Biochemist: The target is the phage ABA sandwich domain-containing protein from Sinorhizobium terangae.

Target sequence: MSIDVLINELKGLKEGDRGVDRKIARQLGWKRHVENRGTNQNGQPIEKVKWIGAEDGKLPLFTDSLDAAFGLVRIVTGFRLGGVSWGNGEFRAVIGEGLYCTGATPAIALCIAAMTAKRGEDQDEE

Starting nanobody, numbered sequentially along the chain: EVQLVESGGGVVQPGGSLRLSCVASRITSKIFIMAWYRQTPGNQRDWLATIYYSGYAQYADSVKGRFTVSRDNAKNTVYLQMNSLRPEDTALYYCRDFDNDYWGQGTLVTVSS

Predicted complex (target, then binder):
């Protein structure tokens, strides 16, 4: 999935979305792995999802948690100068000299800013 | 196709320091995630550290505080500064392009008195 499609999807969110969180993780190069951990008392398999790349193996709540969204900004930008602001029911984020990015929540705005910054970095290598 | 070449390995006494380098060539796009691993004979490669293009770094508990990873994006080079080396750090050290699963050939570090 292209990063432009992901950024547009983020701009359309009204609240956090785990499907979008997975797409963000894939943009970071993280890989989803399923481990079989035996069976429960009902004979059903116990499966554990581990995200290879994530520090604790767990998919962060990028679009729903402000802490996770700041973590994403740190990963992508090294936590350069930036900010998030709000007013009139809107949230905006900026990183460095980039454009202001509007999202439905502060976490979503930060995710948009982080992915926009990553897109700019990818294009500069051409 | 990306080529990774590690260097800087050698023989050092316990408590000593070494700086490893990993130079990437034949690059068609930036390498977003680079990682360092090490391997002893008969064992799997152990993850040591990861560094993102941004400079953000993560470390295995076994090397936190002793090893530092850094990168110079203009030179397509990643470094591993190893301090306070111990005999158990003796291994073949690899860098890895995590996204595309490319590996270098490895550089040998021997820590012995």
């Amino acid at each position: 999935m292209s990063i432009d499609v992901l950024i547009n999807e983020l701009k359309g969110l009204k609240e956090g979305d785990r499907g979008v969180d997975r797409k963000i993780a894939r943009q970071l190069g993280w890989k989803r792995h399923v481990e079989n951990r035996g069976t429960n008392q009902n004979g059903q398999p116990i499966e554990k999802v581990k995200w290879i790349g994530a520090e604790d193996g767990k998919l962060p709540l990028f679009t729903d948690s402000l802490d996770a969204a700041f973590g994403l900004v740190r990963i992508v930008t090294g936590f350069r100068l930036g900010g998030v602001s709000w007013g009139n029911g809107e949230f905006r984020a900026v990183i460095g000299e980039g454009l202001y990015c509007t999202g439905a929540t502060p976490a979503i705005a930060l995710c948009i800013a982080a992915m926009t910054a990553k897109r700019g970095e990818d294009q500069d290598e051409e | 196709e990306v080529q990774l070449v590690e260097s800087g390995g050698g023989v050092v006494q316990p408590g000593g320091s070494l700086r490893l380098s990993c130079v990437a060539s034949r690059i068609t796009s930036k390498i977003f995630i680079m990682a360092w691993y090490r391997q002893t004979p008969g064992n799997q490669r152990d993850w040591l550290a990861t560094i993102y293009y941004s400079g953000y770094a993560q470390y295995a508990d076994s090397v936190k505080g002793r090893f530092t990873v850094s990168r110079d994006n203009a030179k397509n080079t990643v470094y591993l500064q190893m301090n306070s080396l111990r005999p158990e750090d003796t291994a073949l050290y690899y860098c890895r392009d995590f996204d595309n699963d490319y590996w270098g050939q490895g550089t040998l570090v021997t820590v012995s008195s």

Structural biologist: The structures and binding effects here are all model predictions, so experiments might show something different.

Biochemist: The first mutant has Ile31Leu in the nanobody's CDR1. Is it a stronger binder?

Structural biologist: The starting design has no reliable position on the target, so Ile31 has no identifiable partner. The mutant is predicted to bind more weakly. Its placement is just as uncertain, leaving no contacts to explain the drop, and Ile31 stays.

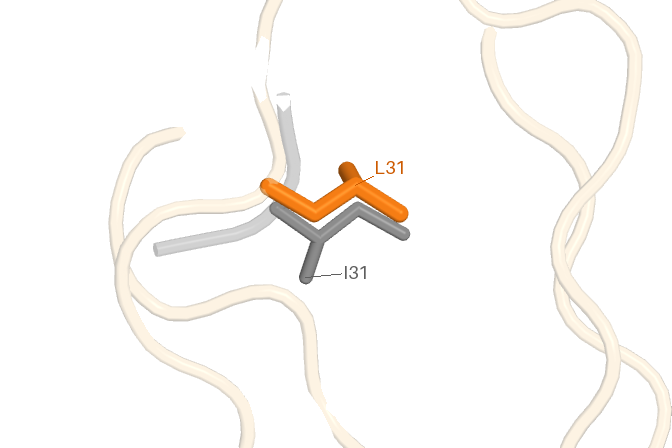
Ile31Leu, with no target residue near enough to draw; close-ups show the old side chain in gray, the new in orange and target residues in blue. Dashes in these pictures mark polar contacts in a single prediction; the text counts only contacts that most of the models share.

Biochemist: Should Phe98Lys, in CDR3, go into the affinity-maturation round?

Structural biologist: Phe98 has no dependable contacts in the starting design either. I would leave the change out, since it seems to undermine predicted binding. It trades an aromatic ring for a flexible, positive side chain, but with the complex still unresolved I can't say which property matters.

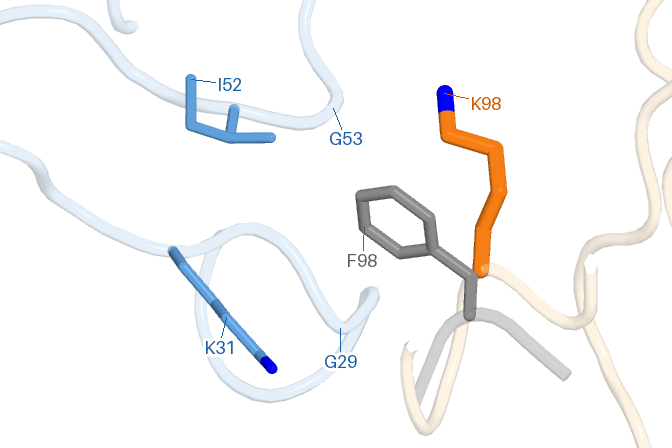
Phe98Lys with the target's Gly29, Lys31, Ile52 and Gly53.

Biochemist: Does Tyr53Gln, in CDR2, represent an improvement?

Structural biologist: What Tyr53 touches is also unknown, and the prediction is a regression. Glutamine keeps the ability to hydrogen bond while giving up the ring, but no convincing binding mode emerges to interpret.

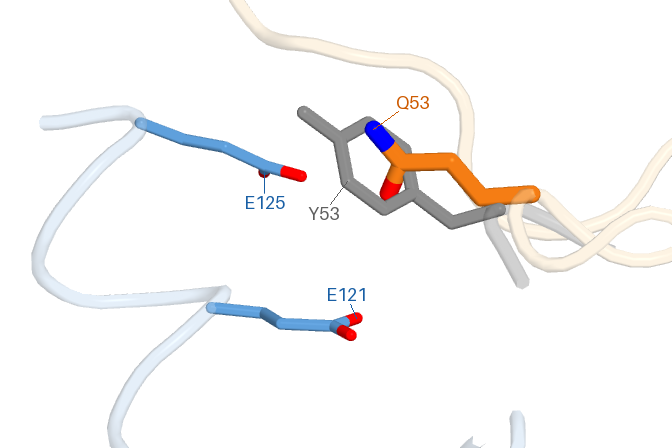
Tyr53Gln with the target's Glu121 and Glu125.

Biochemist: Take two CDR2 changes together, Tyr52Arg and Tyr56Phe. Is that mutant a stronger binder?

Structural biologist: Neither tyrosine can be assigned a partner. No, the pair is expected to bind more weakly. One change adds a charge and the other removes a hydroxyl, and with both made at once in an uncertain complex, neither can be singled out.

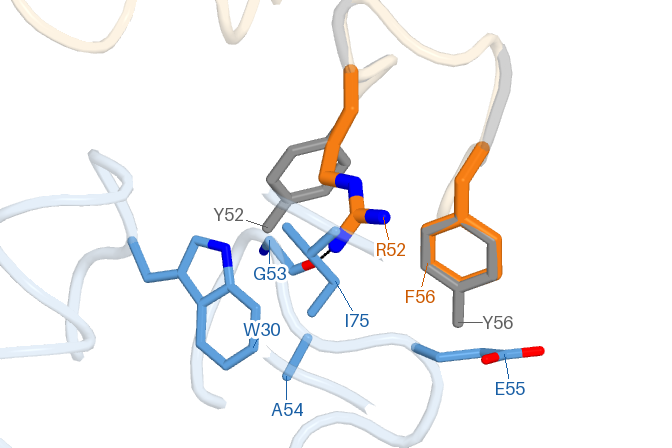
Tyr52Arg and Tyr56Phe with the target's Trp30, Gly53, Ala54, Glu55 and Ile75, the old binder overlaid on the new pose.

Biochemist: Should Tyr52Ser, by itself, go forward?

Structural biologist: We are still comparing with the starting design, where Tyr52's surroundings are undefined. No, it appears to hurt computed binding. Serine keeps a hydroxyl without the ring, so tyrosine's bulk or reach may matter, though there is no trustworthy structure to support that.

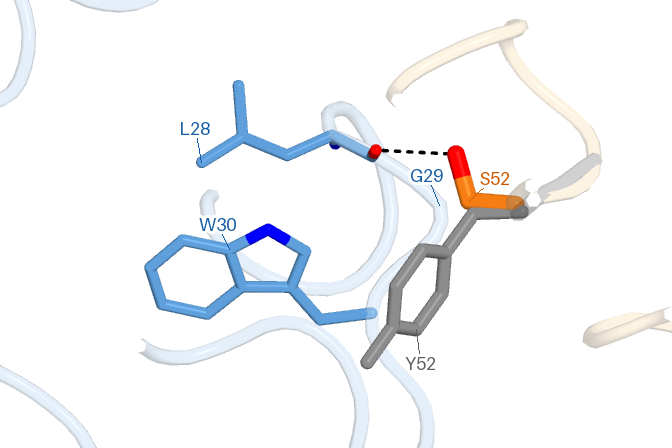
Tyr52Ser with the target's Leu28, Gly29 and Trp30, the old binder overlaid on the new pose.

Biochemist: Is Phe32Val in CDR1, combined with Tyr53His in CDR2, an improvement?

Structural biologist: Both original rings lack established contacts. The mutant is a predicted step backward. Both side chains shrink and the nanobody still finds no settled position, so the cause is unclear. The starting sequence remains the best design so far.

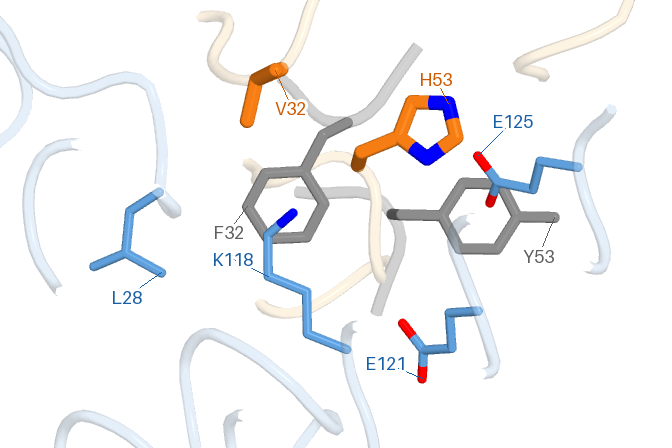
Phe32Val and Tyr53His with the target's Leu28, Lys118, Glu121 and Glu125.

Biochemist: Is the Ile33Ala mutant, at the end of CDR1, a stronger binder?

Structural biologist: Ile33, like its neighbors, has no known partner. Yes, the mutant is predicted to be far stronger, and it becomes the best design so far. The nanobody now adopts a well-defined position, with Ala33 just grazing the target's Leu28. So light a touch hardly explains the gain. More likely, the bulky, branched isoleucine keeps the surrounding residues from seating, and alanine makes room.

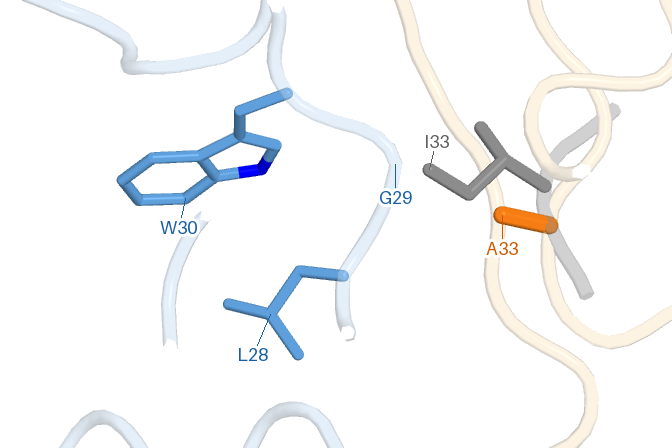
Ile33Ala with the target's Leu28, Gly29 and Trp30.

Biochemist: With Ala33 in place, should Phe32Trp go into the maturation round?

Structural biologist: Phe32 rests against the target's Leu28, Val76 and the long side chain of Lys118. The change is optional, as modelled binding seems unaffected. Tryptophan keeps all three contacts and adds a hydrogen bond to the backbone of Leu28. However, the binder's Lys30 loses its packing and salt bridge with the target's Asp124, so gains and losses may cancel. Phe32 stays.

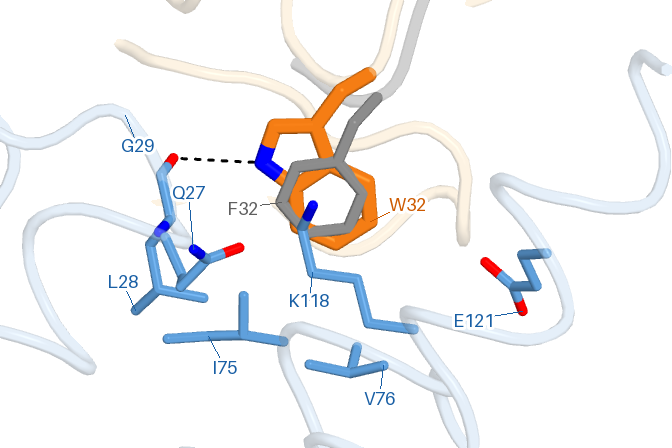
Phe32Trp with the target's Leu28, Val76, Lys118 and neighboring residues.

Biochemist: Do Tyr52Trp and Ser54Arg together improve on the Ala33 design?

Structural biologist: In that design, Tyr52 hydrogen bonds to the target's Trp30 and lies against Ile75, while Ser54 hydrogen bonds to the backbone of Ile75 and touches Thr77. No, the pair is a computed regression and is dropped.

Trp52 packs against Trp30 and Ile75 and bonds to the backbone of Leu28, but the hydrogen bond to Trp30 is gone. Arg54 still touches Thr77 and gains a salt bridge with Glu121, yet gives up serine's backbone bond and sits near the target's positive Arg80. The binder's Lys30 also lets go of the target's Asp124, and the binder's Gln58 of the target's Glu55. The larger side chains may disturb a close fit, though I can't divide the blame.

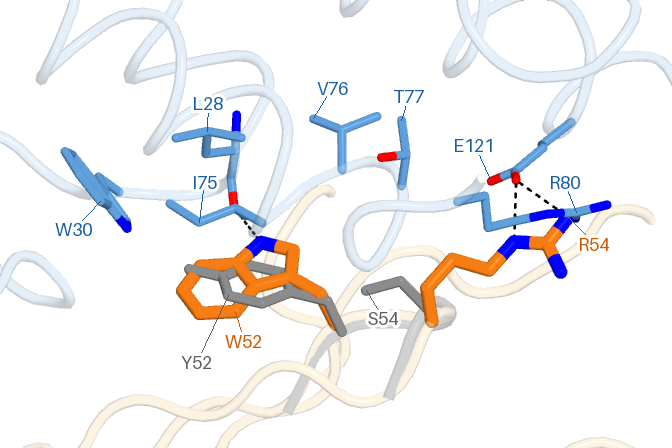
Tyr52Trp and Ser54Arg with the target's Leu28, Trp30, Ile75, Thr77, Arg80 and Glu121.

Biochemist: What about Tyr53Leu with Tyr56Phe? Is that a stronger binder?

Structural biologist: Tyr53 only brushes the target's Glu121, and Tyr56 lies against its Arg74 and Ile75. Yes, the mutant is expected to be stronger, so both changes join Ala33 in the best design so far.

Leu53 and Phe56 touch the same residues as the tyrosines did, so the contacts don't explain the gain. Phenylalanine may suit the nonpolar surface of Ile75 and the stem of Arg74, but neither change is isolated. The salt bridge from the binder's Lys30 to the target's Asp124 is lost here too, which suggests it is dispensable.

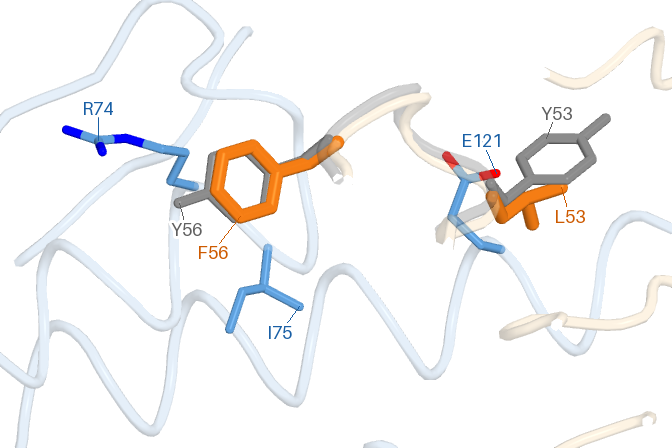
Tyr53Leu and Tyr56Phe with the target's Arg74, Ile75 and Glu121.

Biochemist: Should Phe32Met plus Phe56Gln be carried forward?

Structural biologist: Phe32 currently sits on the target's Leu28 and Lys118, and Phe56 on its Arg74 and Ile75. No, the pair seems to undermine predicted binding severely. The nanobody no longer has a dependable placement. Flexible methionine and polar glutamine probably can't reproduce the broad packing of two rings, although either change could account for most of the loss.

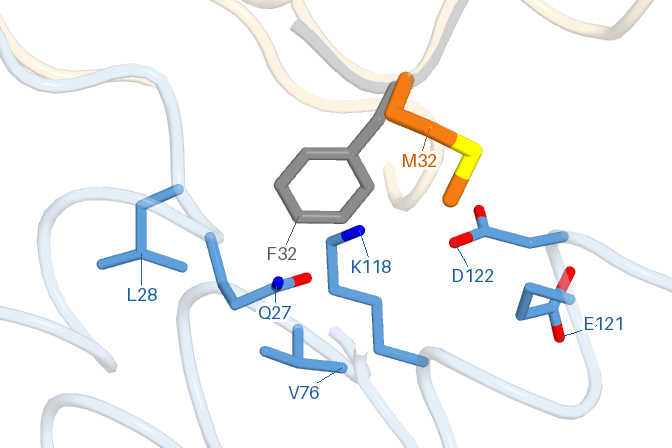
Phe32Met with the target's Leu28, Val76, Lys118 and neighboring residues, the mutant overlaid on the earlier design's pose.

Biochemist: Does Asp99Val, in CDR3, represent an improvement?

Structural biologist: Asp99 makes only glancing contact with the target's Gln27, Leu28 and Gly29. Yes, it is a predicted improvement, and Val99 is added to the best design so far. Valine keeps those light contacts and also skims the target's Lys31. With so little new packing, the benefit may come from removing a carboxylate that is costly to shield from water beside Leu28.

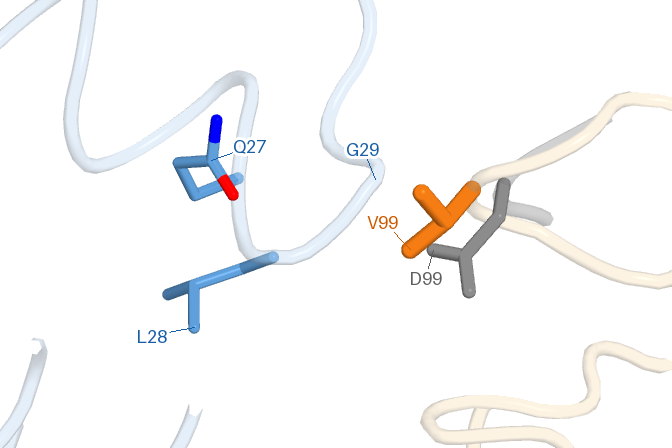
Asp99Val with the target's Gln27, Leu28 and Gly29.

Biochemist: Is a mutant with Phe32Arg and Tyr52Val a stronger binder?

Structural biologist: Phe32 is nestled against the target's Leu28, Val76 and Lys118, and Tyr52 still bonds to its Trp30 and rests on Ile75. No, the mutant is modelled as far weaker and is set aside. Its position on the target becomes uncertain. Arginine would bring a positive charge to a largely nonpolar patch beside Lys118, and valine has neither tyrosine's reach nor its hydroxyl. Either could plausibly unseat the nanobody.

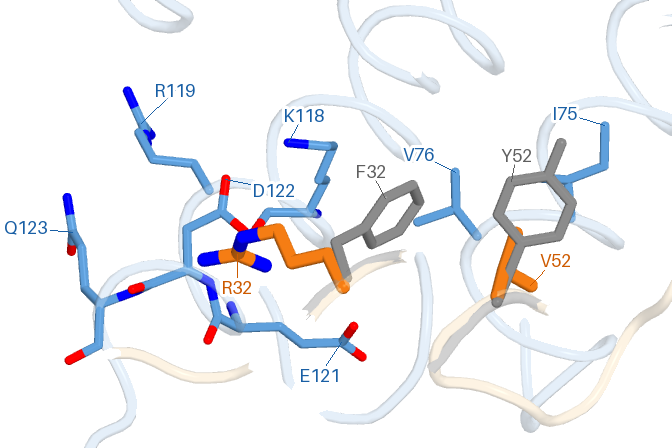
Phe32Arg and Tyr52Val with the target's Ile75, Val76, Lys118 and neighboring residues, the mutant overlaid on the earlier design's pose.

Biochemist: Now that Leu53, Phe56 and Val99 are present, should Phe32Trp go into the round?

Structural biologist: Phe32 has the same partners on the target: Leu28, Val76 and Lys118. The change is again optional, with computed binding essentially level. Trp32 keeps those contacts and this time touches and hydrogen bonds to Glu121, while the binder's Gln58 gains contact with the target's Ile75. Two different hydrogen bonds have now brought no advantage, so the shared aromatic packing is probably what counts. Phe32 is retained.

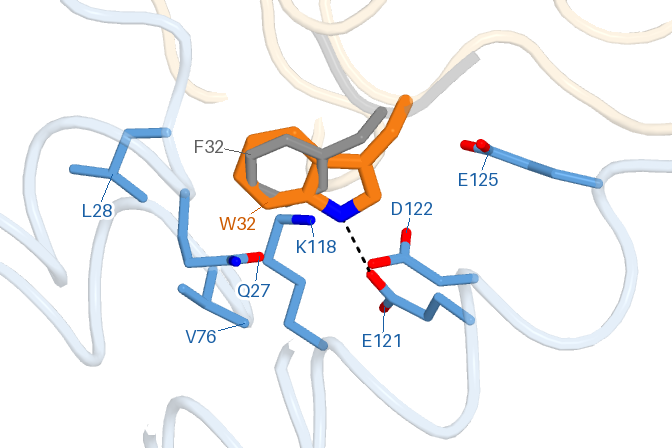
Phe32Trp with the target's Leu28, Val76, Lys118, Glu121 and neighboring residues.

Biochemist: Is Tyr59Phe, at the far end of CDR2, an improvement?

Structural biologist: Tyr59 hydrogen bonds to the target's Glu55 through its own backbone. Predicted binding is neither better nor worse. Phe59 makes the same bond, which needs no side-chain hydroxyl, and that likely explains the tolerance. The binder's Phe32 slips off the target's Val76 without evident cost. Tyr59 stays.

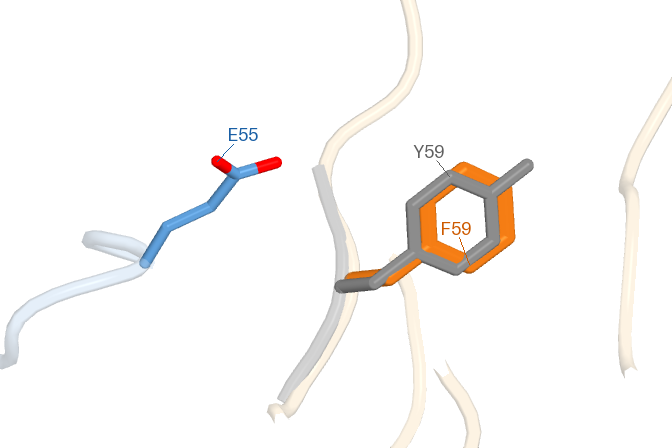
Tyr59Phe with the target's Glu55.

Biochemist: Is the Leu53Ile mutant a stronger binder?

Structural biologist: In the best design so far, Leu53 leans on the target's Glu121. No, the mutant is expected to bind about as well. Ile53 touches Glu121 more lightly, while the binder's Lys30 forms a salt bridge with it. The position seems to accept either branching pattern, and Leu53 is kept.

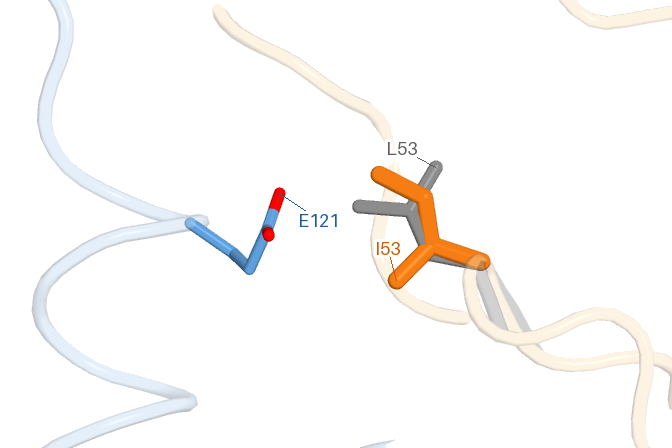
Leu53Ile with the target's Glu121.

Biochemist: Which design comes out best overall?

Structural biologist: The one with Ile33Ala, Tyr53Leu, Tyr56Phe and Asp99Val. It is predicted to bind far better than the start, with a confidently modelled interface.

Final sequence: EVQLVESGGGVVQPGGSLRLSCVASRITSKIFAMAWYRQTPGNQRDWLATIYLSGFAQYADSVKGRFTVSRDNAKNTVYLQMNSLRPEDTALYYCRDFVNDYWGQGTLVTVSS

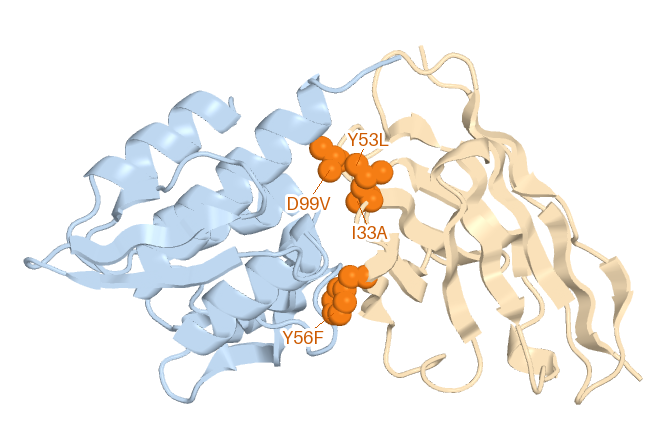
The final complex, with the target in pale blue, the binder in pale orange and the side chains that differ from the start as orange spheres.

Biochemist: So what does this target want from a binder?

Structural biologist: The predictions favor a small residue at binder position 33, apparently leaving room for nearby aromatic rings. Position 32 suits phenylalanine or tryptophan against the target's Leu28, Val76 and Lys118. The binder's Tyr52 and Phe56 both rest on the target's Ile75, with Tyr52 also bonding to Trp30 and Phe56 covering Arg74. Between them, the small Ser54 bonds to the backbone of Ile75. Leucine or isoleucine serves at 53, and valine is preferred to aspartate at 99.

In CDR3, Phe98 lies along the target's Gly29, Trp30, Lys31 and Gly53 and makes a backbone hydrogen bond with Lys31. That lysine pairs with the binder's Asp101 but also has the binder's positive Arg96 nearby. The binder's Gln58, Tyr59 backbone and framework Lys64 all engage the target's Glu55, and framework Trp47 packs against the target's Ile52 and Gly53. Most of these supporting contacts are untested by changes.

The predictions argue against isoleucine's bulk at 33, against giving up the rings at 32, 52 and 56, and against enlarging 52 and 54 together, though much of the evidence on those rings comes from paired changes. An extra hydrogen bond or salt bridge does not by itself make for better predicted binding here.